Engineer: The nanobody covers a helical stretch and a neighbouring strand on an ABM domain-containing protein from Pseudomonas.

The target sequence is: MLVSAINTVEIHANQGRSNEVGTRLPRMLDVLNSTTPCVAYTFTASKHDNASWIVSGYWQSETQMQAHFSHPELTGFMELLWSGAISHIQFNSFVVDANEVT

The starting nanobody is: QVQLVESGGGLVQPGGSLRLSCAASGFTFSDYHMNWVRQPPGKGLEWVSDIWPNGTVSTYADSVEGRFTIIRDNDKKMVYLQMTSLKTEDTAVYYCARFPQFASSNSSLYRPDYEGQGTQVTVSS

Structure prediction before any mutation:
Amino acid sequence: MLVSAINTVEIHANQGRSNEVGTRLPRMLDVLNSTTPCVAYTFTASKHDNASWIVSGYWQSETQMQAHFSHPELTGFMELLWSGAISHIQFNSFVVDANEVT
Amino acid sequence: QVQLVESGGGLVQPGGSLRLSCAASGFTFSDYHMNWVRQPPGKGLEWVSDIWPNGTVSTYADSVEGRFTIIRDNDKKMVYLQMTSLKTEDTAVYYCARFPQFASSNSSLYRPDYEGQGTQVTVSS
């Protein structure tokens, strides 16, 4: 599978909320993996505090990545923010282009 | 500068209806999700509903599903919350808020500050 685009979502659970975030995150990703054309949607927990996660989507095209930003499951991050489970969201995206390596 | 002005609250009996309005200015309204959130007396903030920039998708908290409808008018830069079958537990100050789309741009997103004073809904017999 050739990956051409990556989006990331970095989140940090507020004090006392890390178990809630850690339980909800895999369920959200199961839905994204099963309902979008992503190569994979994964997460990695921070080794330093067990309260930070980097969530990553891997895509064969930037067009597919951009289209999924309208996916309803992404509102789960919004709900976590409003409820105070997480303090903020940092999101980024990258185009992975093999010709830029030359 | 961003302004969000809520109105339409009031005192109603259980089972009653109200329609809340939110007038928006100072930003490109059609680029944002719009939310209703509420703060019941003595409790923290509770998310109520979201409507997507183009208005094609709406989502609701379980507690209001089937009773509340969020509506937006991008031409008038308005968002509404049509509330029916109101219960005493719906008593709260209601705020509207904007929420950026999930996008490819590098950005940090924090819980938005309230720009308006909200509108009080009181459901009491």

What does that surface offer?

Analyst: The target's helical part presents hydrophobic Phe69, Leu74, Met78, Leu81 and Trp82, while its strand from Ile89 to Ser93 offers backbone hydrogen bonds. Every structure and outcome here comes from computational prediction and assessment of the interface, not from measurement. Numbering is sequential along each chain, without an antibody scheme.

Engineer: What does changing the binder's Asn35 to Trp, just after CDR1, do?

Analyst: Predicted affinity decreases. Asn35 hydrogen-bonds to the target's Trp82, and the variant has no reliable placement. A bulky indole may not fit there.

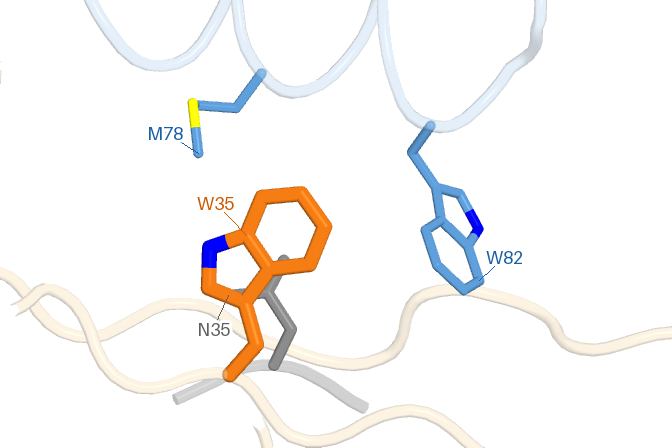
Asn35 to Trp near target Met78 and Trp82, with the old side chain gray, the new orange and target residues blue. Here and below, any dashes link polar atoms that lie close in one sampled model; the description keeps to bonds found in a majority of the models.

Engineer: And Asp50 to Gln, at the base of CDR2?

Analyst: This variant is predicted to bind far more weakly. Asp50 rests against the target's Met78. With glutamine the pose is uncertain, perhaps because the longer polar chain fits poorly.

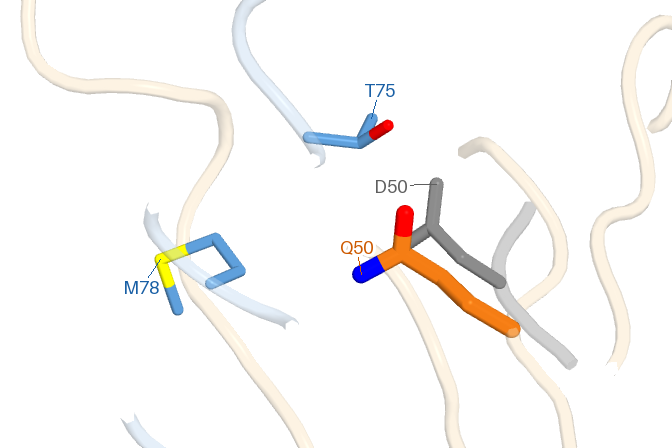
Asp50 to Gln, beside target Thr75 and Met78.

Engineer: What about Ser107 to Ile, in CDR3?

Analyst: Predicted affinity is about the same. Either residue bonds through its backbone to that of the target's Phe91, which may explain the tolerance. Binder Ser108 gains a hydrogen bond to target His88 without evident benefit.

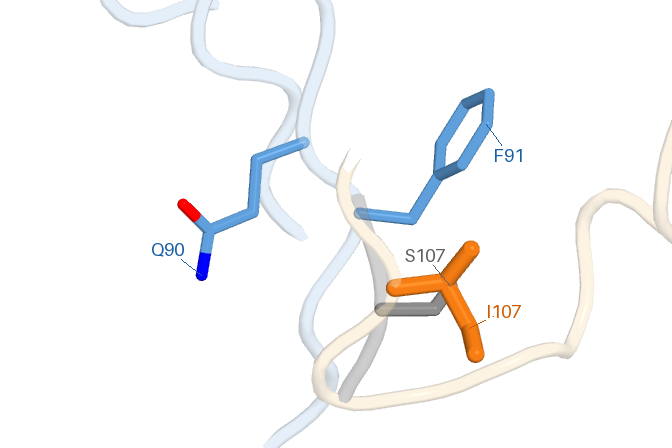
Ser107 to Ile, with target Gln90 and Phe91.

Engineer: Ser104 to Asp, in the same loop?

Analyst: Predicted binding hardly shifts. Serine's hydrogen bonds to the target's Gln66 and Ser93 give way to a glancing contact with Phe91, suggesting those bonds contribute little.

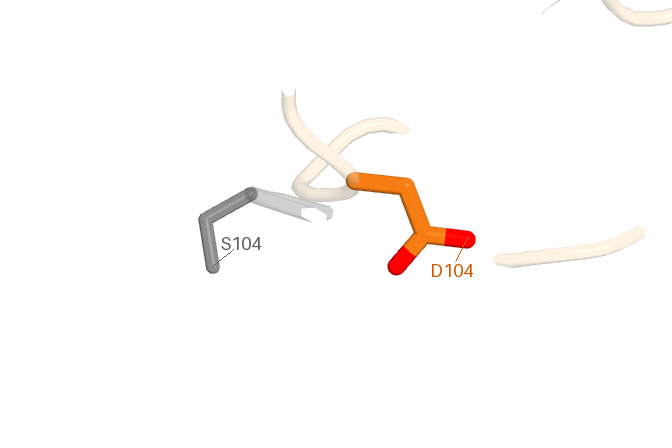
Ser104 to Asp, with the old binder laid onto the new pose.

Engineer: How does Phe99 to Gly, early in CDR3, fare?

Analyst: Predicted affinity decreases sharply. The ring lies against the target's Met78 and Leu81, and without it no dependable pose emerges. Glycine probably leaves that hydrophobic patch uncovered and may loosen the loop.

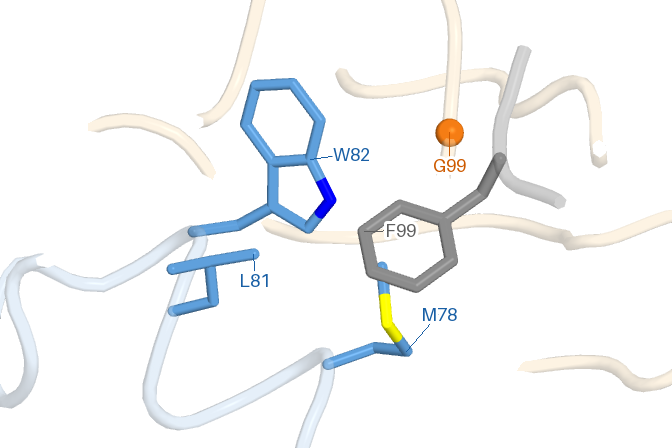
Phe99 to Gly, near target Met78, Leu81 and Trp82.

Engineer: And the binder's Ala103 to Tyr?

Analyst: Predicted affinity holds level. Alanine only grazes the target's Phe69 and Phe91, whereas tyrosine settles against Phe69. The contacts don't explain why this brings no gain.

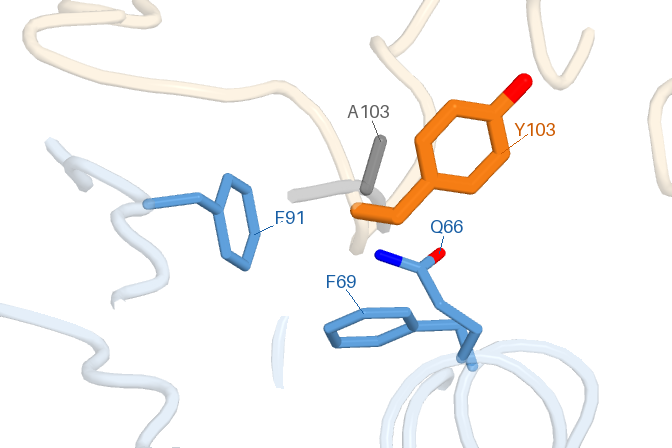
Ala103 to Tyr, with target Gln66, Phe69 and Phe91.

Engineer: What about Phe102 to Ser with Tyr110 to Met, both in CDR3?

Analyst: The pair is predicted to bind more weakly. Phe102 covers the target's Phe69, Leu74 and Met78, and Tyr110 meets its His88. The variant's placement is uncertain, and losing either ring could be responsible.

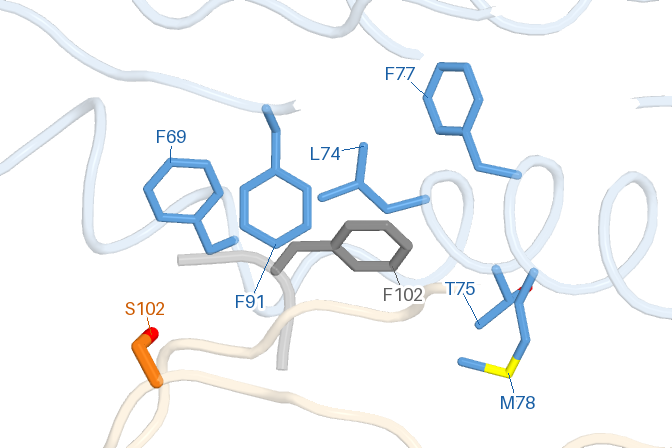
Phe102 to Ser, laid onto the earlier pose near target Phe69, Leu74 and Met78.

Engineer: His33 to Trp in CDR1, together with Phe99 to Gly?

Analyst: There is a large decrease in predicted affinity. Both original residues touch the target's Met78, and the variant cannot be placed reliably. The larger ring at 33 apparently cannot replace the one lost at 99.

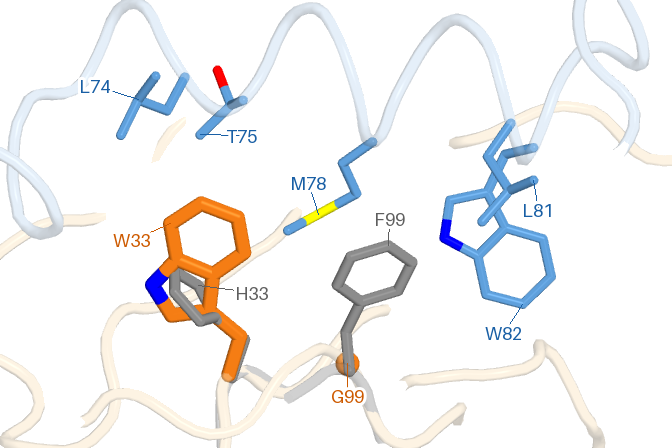
His33 to Trp and Phe99 to Gly, laid onto the earlier pose near target Met78, Leu81 and Trp82.

Engineer: And His33 to Phe with Phe99 to Gly?

Analyst: Again, predicted binding is far weaker, with no trustworthy pose to show what covers the target's Met78. Gly99 alone does similar damage, so this says little about position 33.

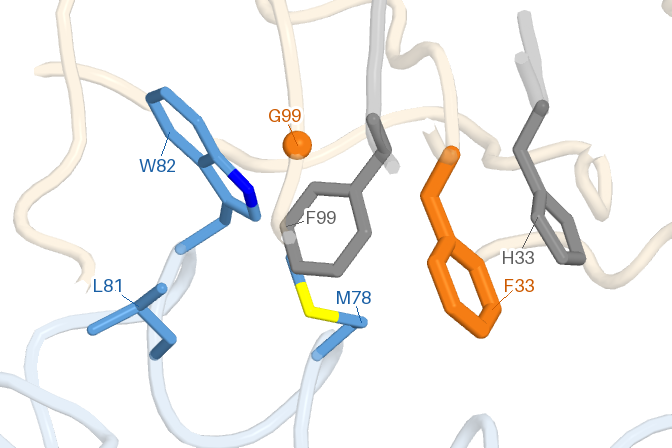
His33 to Phe and Phe99 to Gly, beside target Met78, Leu81 and Trp82.

Engineer: What does Ser108 to Phe do in CDR3?

Analyst: Predicted affinity increases, and this variant replaces the start as the current lead. Serine only skims the target's Ile89 and Gln90. Phenylalanine lies against target Phe91 and makes backbone hydrogen bonds with Gln90 and Phe91.

Nearby pairing shifts too: binder Asn106 and Ser107 gain bonds to target Ser93 and Asn92 respectively, while binder Asn35, Ser107 and Leu109 lose their earlier ones. The ring plausibly anchors a new alignment along the strand.

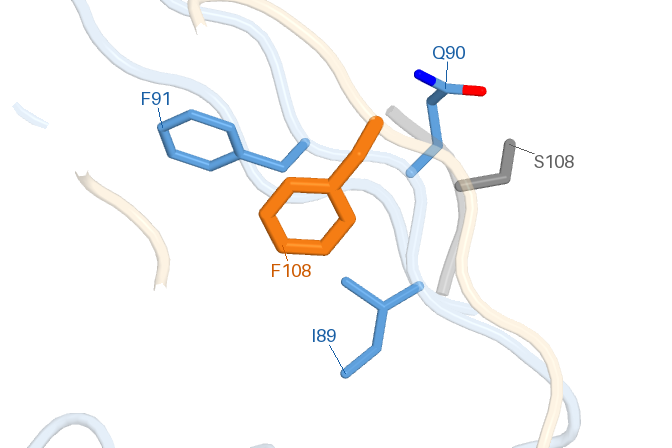
Ser108 to Phe, alongside target Ile89, Gln90 and Phe91.

Engineer: On that lead, what about Asp50 to Lys?

Analyst: Predicted affinity decreases steeply. Aspartate still touches the target's Met78, while lysine leaves the pose unresolved. As with glutamine, a long chain with a polar end seems unsuitable here.

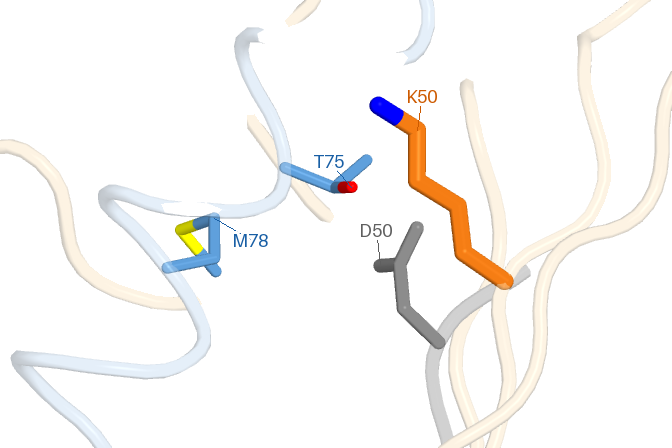
Asp50 to Lys, near target Thr75 and Met78.

Engineer: Pro112 to Tyr, late in CDR3?

Analyst: It is predicted to bind much more weakly. Proline nestles against the target's Leu81 and Trp82, and the variant has no convincing placement. Tyrosine may crowd that spot or remove a useful backbone constraint.

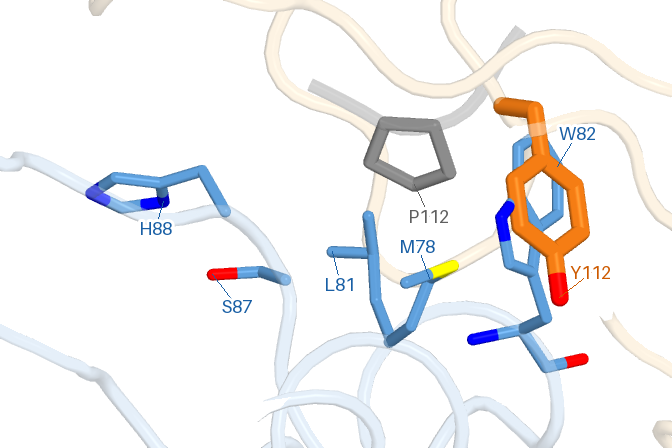
Pro112 to Tyr, laid onto the earlier pose near target Leu81, Trp82 and His88.

Engineer: How about Trp52 to Phe in CDR2, with Phe99 to Gly?

Analyst: Predicted affinity decreases. Phe52 keeps the target's Ser70 and Thr75 but loses His71 and Pro72, while Gly99 gives up Met78, Leu81 and Ile89. Binder Tyr110 now reaches target Met78 as His33 and Asp50 leave it, apparently too little to compensate.

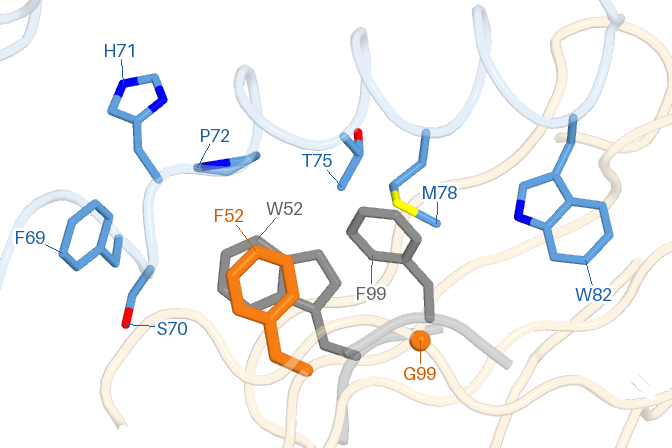
Trp52 to Phe and Phe99 to Gly, with target Ser70, Pro72, Thr75 and Met78.

Engineer: And Gln101 to Asn with Phe102 to Trp, in CDR3?

Analyst: This variant is predicted to bind far more tightly and becomes the current lead. Neither residue at 101 holds a lasting contact. Trp102 meets the same target residues as Phe102 in the previous lead: Phe69, Leu74, Phe77 and Phe91. Its broader ring may fill that hydrophobic hollow better, though neither change is isolated.

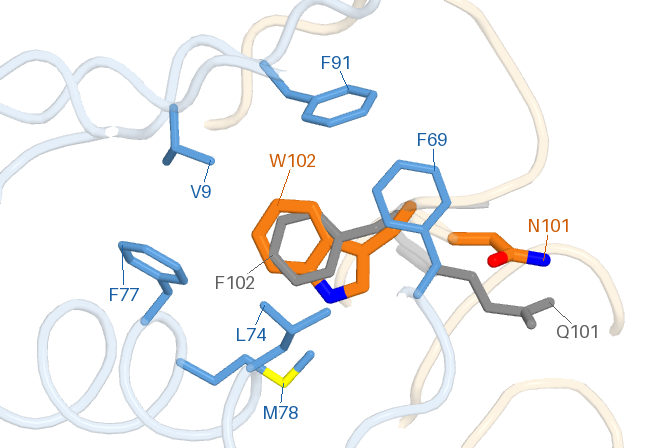
Gln101 to Asn and Phe102 to Trp, with target Phe69, Leu74, Phe77 and Phe91.

Engineer: What about Asp50 to Ile with Trp52 to Leu?

Analyst: Predicted affinity increases, so both join the current lead. Ile50 touches the target's Thr75 as well as Met78. Leu52 keeps target Ser70 but loses His71, Pro72 and a hydrogen bond to Phe69's backbone. Binder Trp47 gains contact with Met78 as His33 loses it. A branched, nonpolar side chain may suit that methionine better than a charge does, but either change could supply the gain.

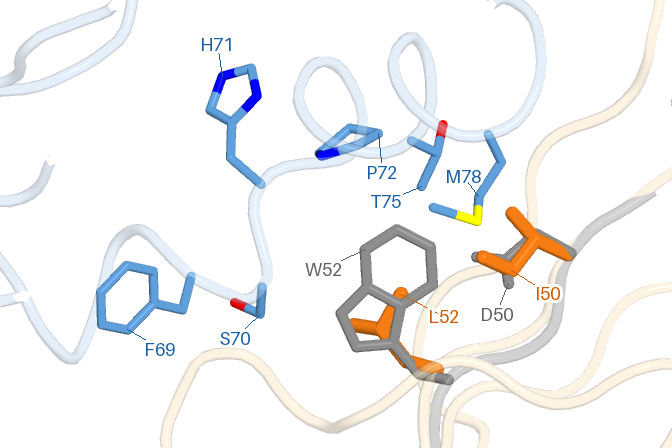
Asp50 to Ile and Trp52 to Leu, near target Ser70, Thr75 and Met78.

Engineer: And the binder's Asn35 to Met with Arg111 to Asn?

Analyst: Predicted affinity decreases greatly. In the current lead, Asn35 only brushes the target's Met78 and Trp82, and Arg111 leans on its His88. The variant's pose is unreliable. Like Trp35, Met35 may be too large, but losing the arginine could matter too.

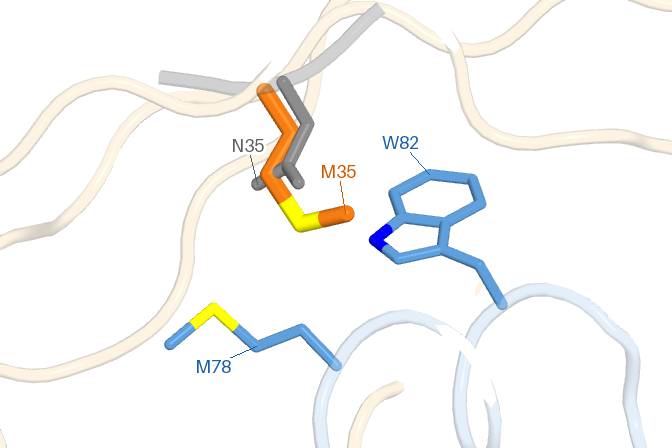
Asn35 to Met, beside target Met78 and Trp82.

Engineer: Which design comes out best overall?

Analyst: The one carrying Ser108 to Phe, Gln101 to Asn, Phe102 to Trp, Asp50 to Ile and Trp52 to Leu. It is predicted to bind far more tightly than the start, with a confidently modelled interface.

Its sequence is: QVQLVESGGGLVQPGGSLRLSCAASGFTFSDYHMNWVRQPPGKGLEWVSIILPNGTVSTYADSVEGRFTIIRDNDKKMVYLQMTSLKTEDTAVYYCARFPNWASSNSFLYRPDYEGQGTQVTVSS

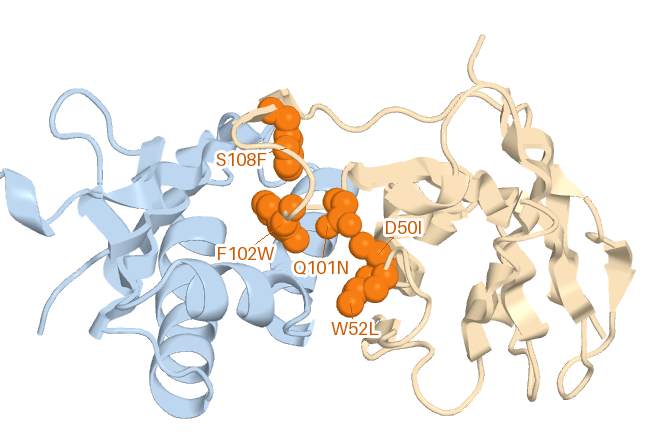
The whole final complex, with the target pale blue, the binder pale orange and side chains differing from the start as orange spheres.

Engineer: What does this target want from a binder?

Analyst: The predictions favor hydrophobic cover on its helical surface and backbone pairing along its strand. That means binder aromatics: Phe99 against target Met78 and Ile89, Trp102 among Phe69, Leu74 and Phe77, and Phe108 on Phe91. Trp102 is favored together with Asn101, as aliphatic Ile50 is with Leu52. Compact Pro112 joins the binder's Val37, Leu45, Trp47 and Ala97 around target Trp82.

The changes at binder positions 103, 104 and 107 make little predicted difference. The predictions argue against glycine at 99, long polar side chains at 50, and bulky rings at 35 or 112.